# Substitutions in a nanobody designed against glutathione transferase

The target is glutathione transferase from Euthyneura.

Target sequence: MAKLYYFNGRGLGEMVRLTLAAGGIQFTEEFVTEREQFLKLIEDGKLLFKQMPLLEIDGKQIVQSKAIVRYLGKKTGLQGKNDDEALLVDQFFEGGRDFMTPAMMIGISPEDEALATIKKTVLPKYLPIFEKIAAKNGTGYLVGNSLTLADLSLLEPLLVYVEYLGKGIFQDFPALQKFFDTTTGLPRISEYLNGPIRKPKNSPEIVDVVKKVLAWS

Starting nanobody, numbered sequentially along the chain: AVQLQASGGGFVQPGGSLRLSCAASGFISGLKAMGWFRQAPGKEREFVSAIDLEFGFPYYADSVKGRFTISRDNSKNTVYLQMNSLRAEDTATYYCAASERDMFFTKEGYDYWGQGTQVTVSS

Backbone model:
């Protein structure tokens, strides 16, 4: 049984949740809502870099969201079938992480301005790149013919952008439309996205909790 | 090194408007964010607003949301703070700041600081 320590929101925890779900790993969550809880985790030595998320799994306490996700990918066979595929998976995984950073600003920046920025600068940068990757592979996945961390890394930001802007963002990107339909149609992913563990859009309330716990202004 | 030059401060009545500018010069290609902090006499310097320089996402302290707008020019070397509906509590020295690391909401995240420009809101 895995246990995830994070905020009761998406943030850096959502990639971990998506990966756990896609890999078929059952988990519980410990929501950190008070600064005292956060400081206690640090005092107990559970947060190596004094940051969340923290995943307890297999007798290990793992920090750094990308390290956690890579561990889960190896455990569940999401890292590619050989060294050549693993290189592509890692490269596209990192690209998806870069693509996700602007999506996280929607909950922090004023929504109308953030969405305008995403349409004007973010999507034109990344959608053509990932469209070309998906089209070249031709399977509905980014690497090979089955799900990898590369797919999950791209899926996370696309879920956010579709949630706010609609599937119309794929109008000129048919391989990405196929990618999105393929990955969201997988049983474990579909069950997660439609189930009770999936966090809603971040609200002003969760942003305030994050500010309080991390001692932001 | 990076130099930040803030300007545009002044005196204004409550409800009035001012526009601050901050020009960055020097080795600016590595800058990731620019923003504004303010400090009233006897108080800590507090976050007002910031904008990321790659994409242009703005962020605001709760106390200024809806009244202030941050923007940048196309060259990414000048940022502006349009301050509308000014109140007496907005009176402070306003400091421009820049970071080579990321956009932060606290002063500790910013690597370079301007000299400040005074904003005074008084009837």
């Amino acid at each position: 049984m895995a246990k995830l320590y994070y905020f009761n929101g998406r943030g850096l925890g959502e990639m971990v949740r998506l990966t756990l779900a896609a890999g078929g790993i059952q988990f519980t969550e410990e929501f950190v809502t008070e600064r005292e809880q956060f400081l206690k985790l640090i005092e107990d030595g559970k947060l190596l870099f004094k940051q969340m998320p923290l995943l307890e799994i297999d007798g290990k306490q793992i920090v750094q969201s990308k390290a956690i996700v890579r561990y889960l990918g190896k455990k569940t066979g999401l890292q590619g079938k050989n060294d050549d595929e693993a290189l592509l998976v890692d490269q596209f995984f990192e690209g998806g992480r870069d693509f996700m950073t602007p999506a996280m600003m929607i909950g922090i920046s004023p929504e109308d301005e953030a969405l305008a920025t995403i349409k004007k600068t973010v999507l034109p940068k990344y959608l053509p790149i990932f469209e070309k990757i998906a089209a070249k592979n031709g399977t509905g996945y980014l690497v090979g013919n089955s799900l990898t961390l590369a797919d999950l890394s791209l899926l996370e930001p696309l879920l956010v952008y579709v949630e706010y802007l609609g599937k119309g963002i794929f109008q000129d990107f048919p391989a990405l439309q196929k990618f999105f339909d393929t990955t969201t149609g997988l049983p474990r992913i579909s069950e997660y996205l439609n189930g009770p563990i999936r966090k809603p859009k971040n609200s002003p309330e969760i942003v305030d909790v994050v500010k309080k716990v991390l001692a932001w202004s | 090194a990076v130099q930040l030059q803030a300007s545009g401060g002044g005196f204004v009545q409550p409800g009035g408007s001012l526009r601050l500018s901050c020009a960055a010069s020097g080795f600016i290609s590595g800058l990731k964010a620019m923003g504004w902090f303010r400090q009233a006499p006897g108080k800590e310097r507090e976050f007002v607003s910031a904008i990321d320089l790659e994409f242009g996402f703005p962020y605001y302290a709760d106390s200024v949301k809806g009244r202030f707008t941050i923007s940048r020019d196309n060259s990414k070397n000048t940022v502006y703070l349009q301050m509308n509906s000014l109140r007496a509590e907005d009176t402070a020295t306003y400091y421009c700041a820049a970071s080579e690391r990321d956009m932060f909401f606290t002063k500790e995240g910013y690597d370079y600081w301007g000299q400040g420009t005074q904003v005074t809101v008084s009837s």

All structures and binding effects described here are computed predictions, not measurements.

## 1. Position 58

What happens with P to L at position 58, in the nanobody's CDR2 loop? The proline rests against target E113, and its backbone forms a hydrogen bond with target S109.

The variant ranks lower than the starting design and is set aside. It cannot be placed reliably on the target, so we can only suspect that leucine is too bulky here.

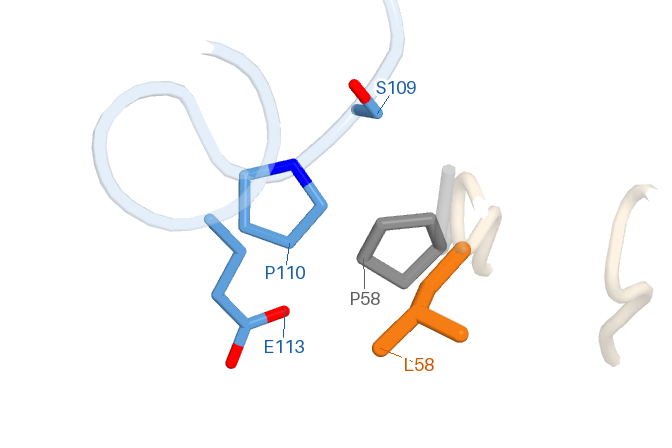
P to L at position 58 near target S109, P110 and E113, with the old side chain gray, the new one orange and target residues blue. These views use one predicted model apiece and draw its polar contacts as dashes; the discussion ignores those that don't recur across predictions.

## 2. Positions 58 and 104

What about P to T at position 58, together with F to Y at position 104 in CDR3? Binder P58 meets target S109 and E113, while F104 has no stable partner.

Predicted binding is essentially unchanged, and we keep the starting design. T58 retains the backbone bond to S109 and hydrogen-bonds to E113, while Y104 stays unengaged. A small polar residue can apparently stand in for the proline.

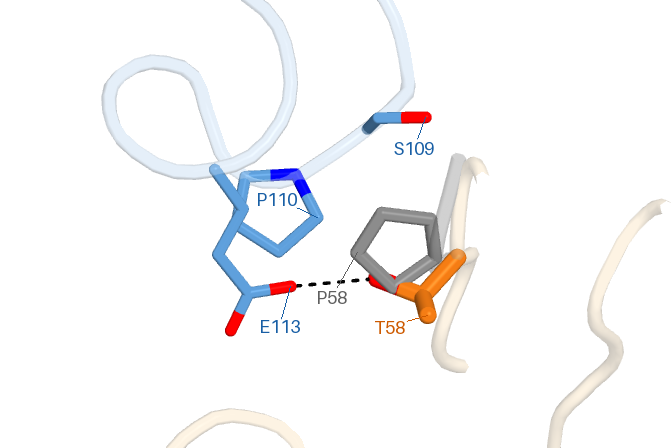
P to T at position 58, with target S109, P110 and E113.

## 3. Positions 56 and 57

How does the design respond to G to L at position 56 and F to S at position 57? The glycine grazes target T117, and the phenylalanine lies against target P102, M105, A114, T117, I118 and V122.

The modelled interface deteriorates, and neither substitution is kept. No dependable binding geometry emerges. Serine probably cannot cover that largely hydrophobic patch, although the added bulk at 56 may also matter.

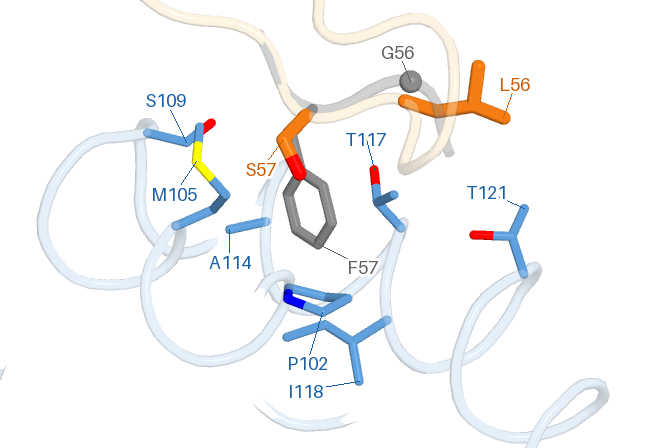
F to S at position 57 and G to L at position 56, laid onto the earlier design's pose, near target P102, M105, T117 and I118.

## 4. Positions 54 and 55

What follows from E to Q at position 54 and F to Y at position 55? Binder E54 forms a salt bridge with target K125, and F55 sits against target P102, T121, V122 and K125.

The variant ranks about level with the start, which remains the best design so far. Q54 only brushes K125, while Y55 still meets P102, T121 and V122 and hydrogen-bonds to target Y126. Both changes may be mild, or the new bond may offset the lost salt bridge.

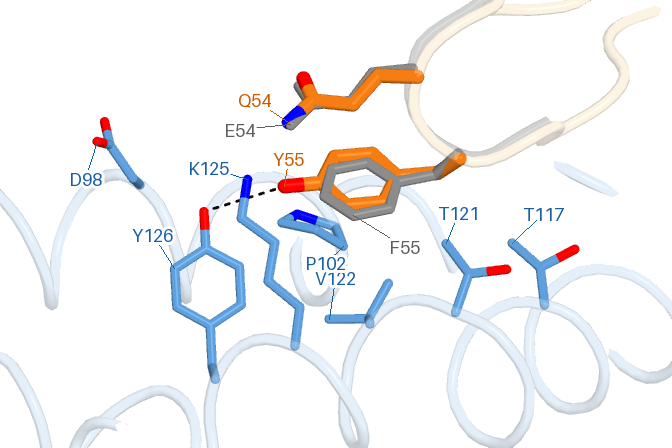
F to Y at position 55 and E to Q at position 54, near target P102, T121, V122, K125 and Y126.

## 5. Position 57

What does F to L at position 57 do by itself? The ring spans the target patch formed by P102, M105, A114, T117, I118 and V122.

This substitution is predicted to diminish binding, so phenylalanine stays. The variant's placement is uncertain, but the result suggests that hydrophobicity alone is insufficient, since leucine lacks the ring's reach and flat face.

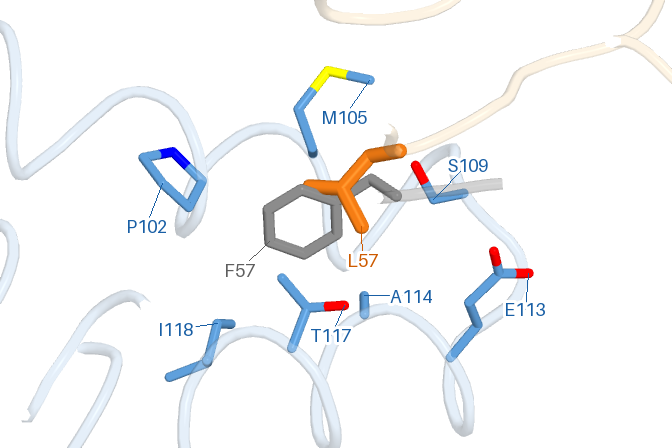
F to L at position 57, among target P102, M105, A114, T117 and I118.

## 6. Positions 56 and 105

Where would you rank G to H at position 56 combined with F to V at position 105? Both original residues make only light contact, G56 with target T117 and F105 with target I108.

It is a poorer predicted binder, and the start stands. There is no trustworthy model of its contacts. Histidine might crowd the loop or valine might be too short, and the pair cannot tell us which.

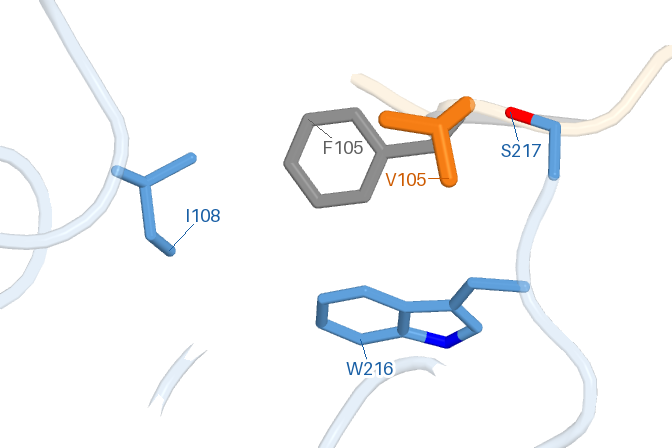
F to V at position 105, laid onto the earlier design's pose, with target I108, W216 and S217.

## 7. Position 52

What do you expect from D to T at position 52? This CDR2 aspartate has no consistent contact with the target.

The modelled interface improves greatly, making this the best design so far. T52 just reaches target M105, and binder T106 now leans on target W216. Such modest contacts hardly explain the size of the gain. A plausible reason is the removal of a charge, which is costly to shield from water beside a hydrophobic surface.

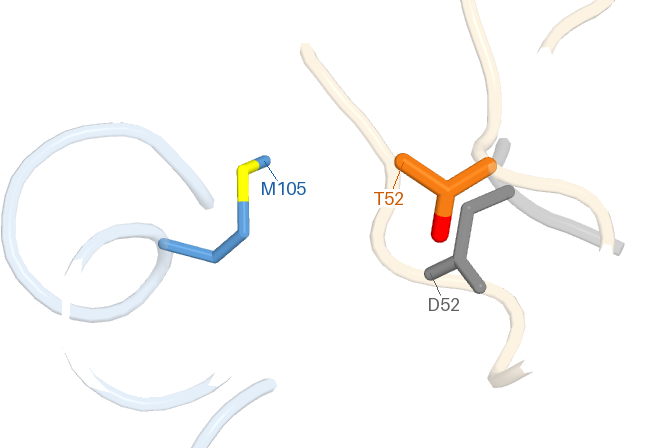
D to T at position 52, with target M105.

## 8. Positions 57 and 58

With T52 carried forward, how do F to H at position 57 and P to N at position 58 fare? Binder F57 covers its hydrophobic patch and now target S109 too, while P58 meets target S109 and E113.

The variant ranks far lower and is dropped. It finds no convincing position on the target. The smaller, more polar histidine ring probably suits the patch poorly, though asparagine could share the blame.

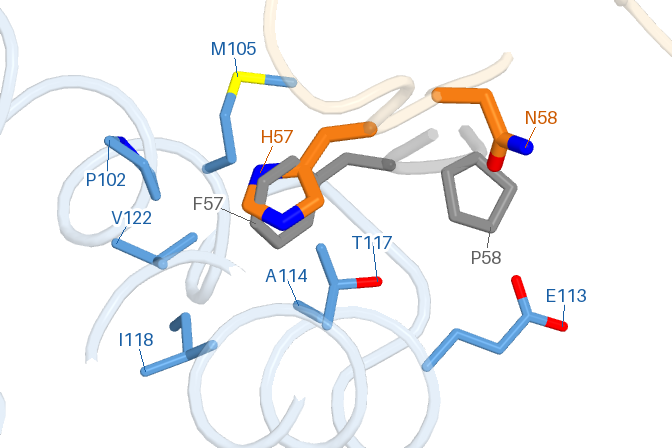
F to H at position 57 and P to N at position 58, near target P102, M105, E113 and I118.

## 9. Position 104

What is the effect of F to Q at position 104? In the best design so far, this phenylalanine rests on target M105.

The substitution is predicted to boost binding and is kept alongside T52. Q104 has no lasting target contact, but binder Y59 gains target M105, and binder M103 gains target M104 and M105. Removing the ring may give these residues room to settle against the target's methionines.

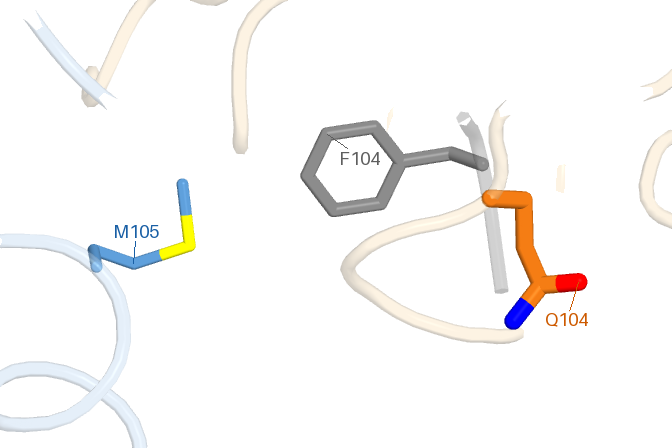
F to Q at position 104, with target M105.

## 10. Positions 57 and 105

What if we make F to L at position 57 and F to L at position 105? Binder F57 occupies the patch around target M105 and I118, while binder F105 now lies against target I108 and W216.

The modelled interface deteriorates sharply, so both rings stay. L57 loses target S109, I118 and V122, and binder L105 and M103 both lose I108. Leucine seems too short, in line with the earlier result at 57, but the share due to 105 is unknown.

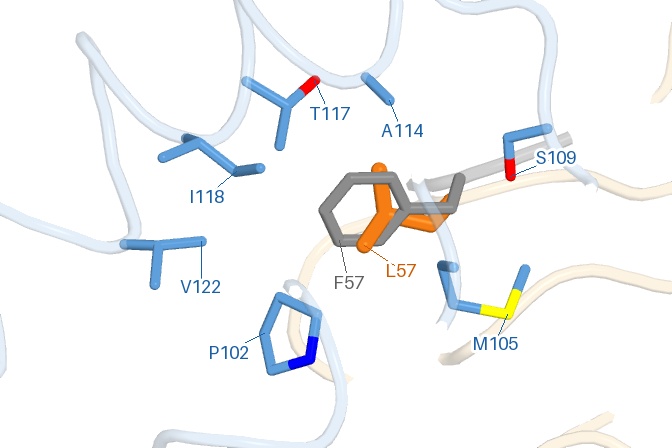
F to L at position 57, near target P102, M105, S109, I118 and V122.

## 11. Position 55

How does F to T at position 55 compare? The phenylalanine touches target P102, T121, V122, K125 and Y126.

This is a much poorer predicted binder and is not carried forward. T55 merely skims target T117, while binder F57 loses target S109 and binder M103 loses target I108. The ring probably both fills its own site and steadies the wider interface.

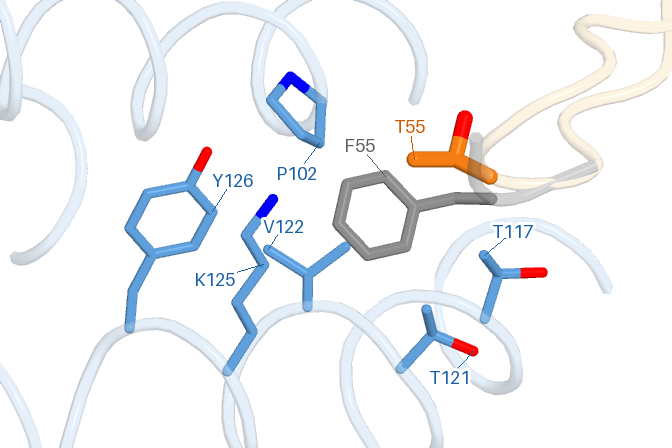
F to T at position 55, with target P102, T117, T121, V122, K125 and Y126.

## 12. Position 57

What about F to W at position 57? The existing ring contacts target P102, M105, S109, A114, T117, I118 and V122.

Tryptophan ranks far lower, and phenylalanine is retained. No reliable complex is obtained, but the double ring may be too large. Together with the smaller replacements, this suggests a site closely matched to phenylalanine.

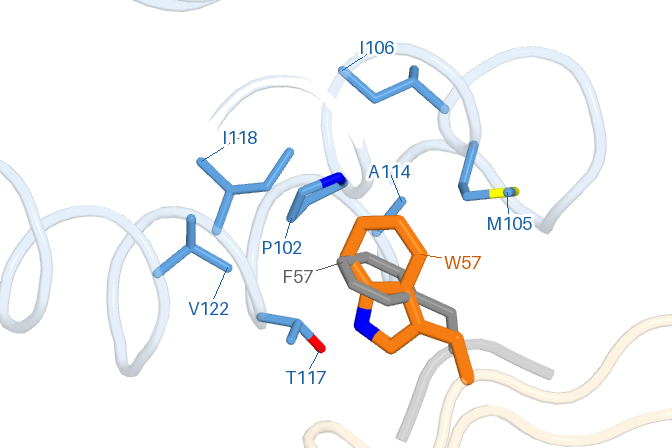
F to W at position 57, near target P102, M105, I106, I118 and V122.

## 13. Positions 28 and 111

What comes of I to T at position 28 in CDR1 and D to Q at position 111 in CDR3? Neither original residue steadily touches the target.

The variant ranks higher and becomes the best design so far. The new residues do not engage the target either, so contacts leave the gain unexplained, and neither substitution can be credited alone.

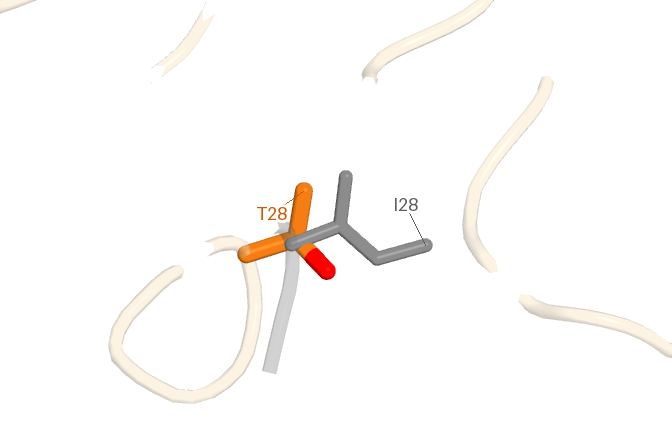
I to T at position 28, with no target residue close enough to draw.

## 14. Positions 55 and 105

How would you judge F to M at position 55 with F to W at position 105? Binder F55 meets target P102, T121, V122, K125 and Y126, and binder F105 meets target I108 and W216.

The pair is predicted to diminish binding greatly and is discarded. W105 keeps its partners, but M55 loses P102 and Y126, and binder F57 loses target S109. Flexible methionine seems a poor replacement for the ring, though tryptophan's bulk may contribute.

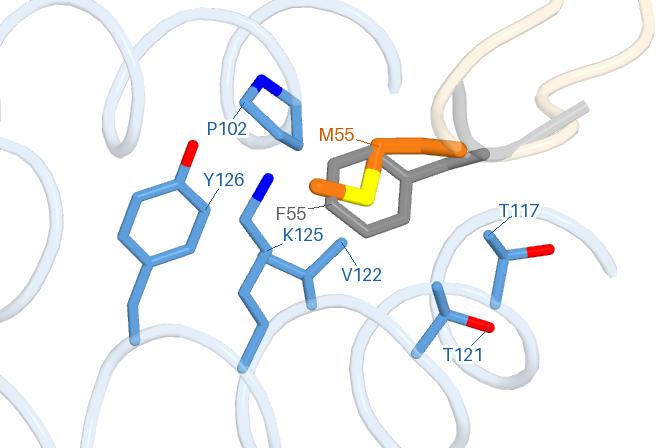
F to M at position 55, near target P102, T121, V122, K125 and Y126.

## 15. Positions 55 and 105

What results from F to S at position 55 and F to V at position 105? The first ring sits by target P102, V122 and Y126, the second against target I108 and W216.

The variant ranks much lower, and the best design so far is unchanged. Its contacts cannot be assigned with confidence. Shrinking both side chains probably removes too much hydrophobic surface, though their effects cannot be separated.

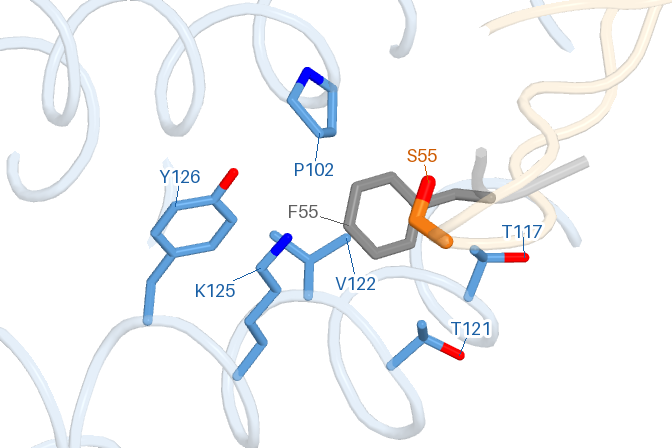
F to S at position 55, near target P102, T121, V122, K125 and Y126.

## What the predictions favor

The best design overall ranks far higher than the start. It carries I to T at position 28, D to T at position 52, F to Q at position 104 and D to Q at position 111.

Final sequence: AVQLQASGGGFVQPGGSLRLSCAASGFTSGLKAMGWFRQAPGKEREFVSAITLEFGFPYYADSVKGRFTISRDNSKNTVYLQMNSLRAEDTATYYCAASERDMQFTKEGYQYWGQGTQVTVSS

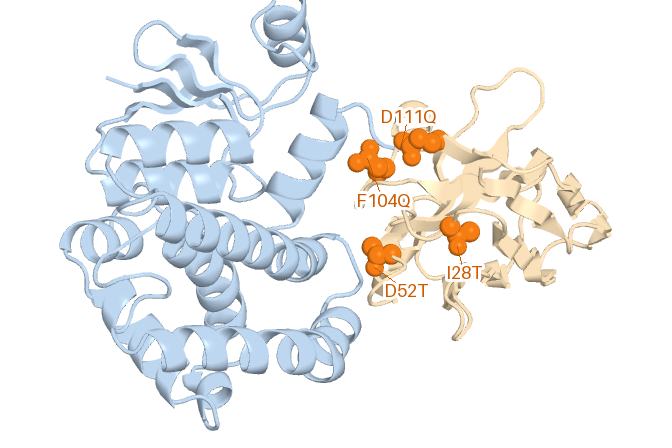
The final complex, with the target pale blue, the binder pale orange and side chains that differ from the start as orange spheres.

CDR2 carries most of the modelled interface, on a largely helical, hydrophobic target surface. The predictions favor phenylalanine at binder position 57 and an aromatic ring at 55, where tyrosine appears tolerated. They prefer uncharged threonine to aspartate at 52, beside target M105, and a compact residue at 58 that keeps the backbone bond to target S109.

Binder Y59, M103 and F105 extend the hydrophobic contact across target M104, M105, I108 and W216, apparently helped by glutamine in place of phenylalanine at binder position 104. The model also has salt bridges from binder E54 to target K125 and binder D62 to target K211, although binder K65 brings a like charge near K211. No variant isolates these charges.

The predictions argue against shrinking or enlarging the ring at 57, removing the ring at 55 and placing leucine at 58. Keeping binder G56 and F105 is the cautious choice, since their replacements appear only in lower-ranking pairs.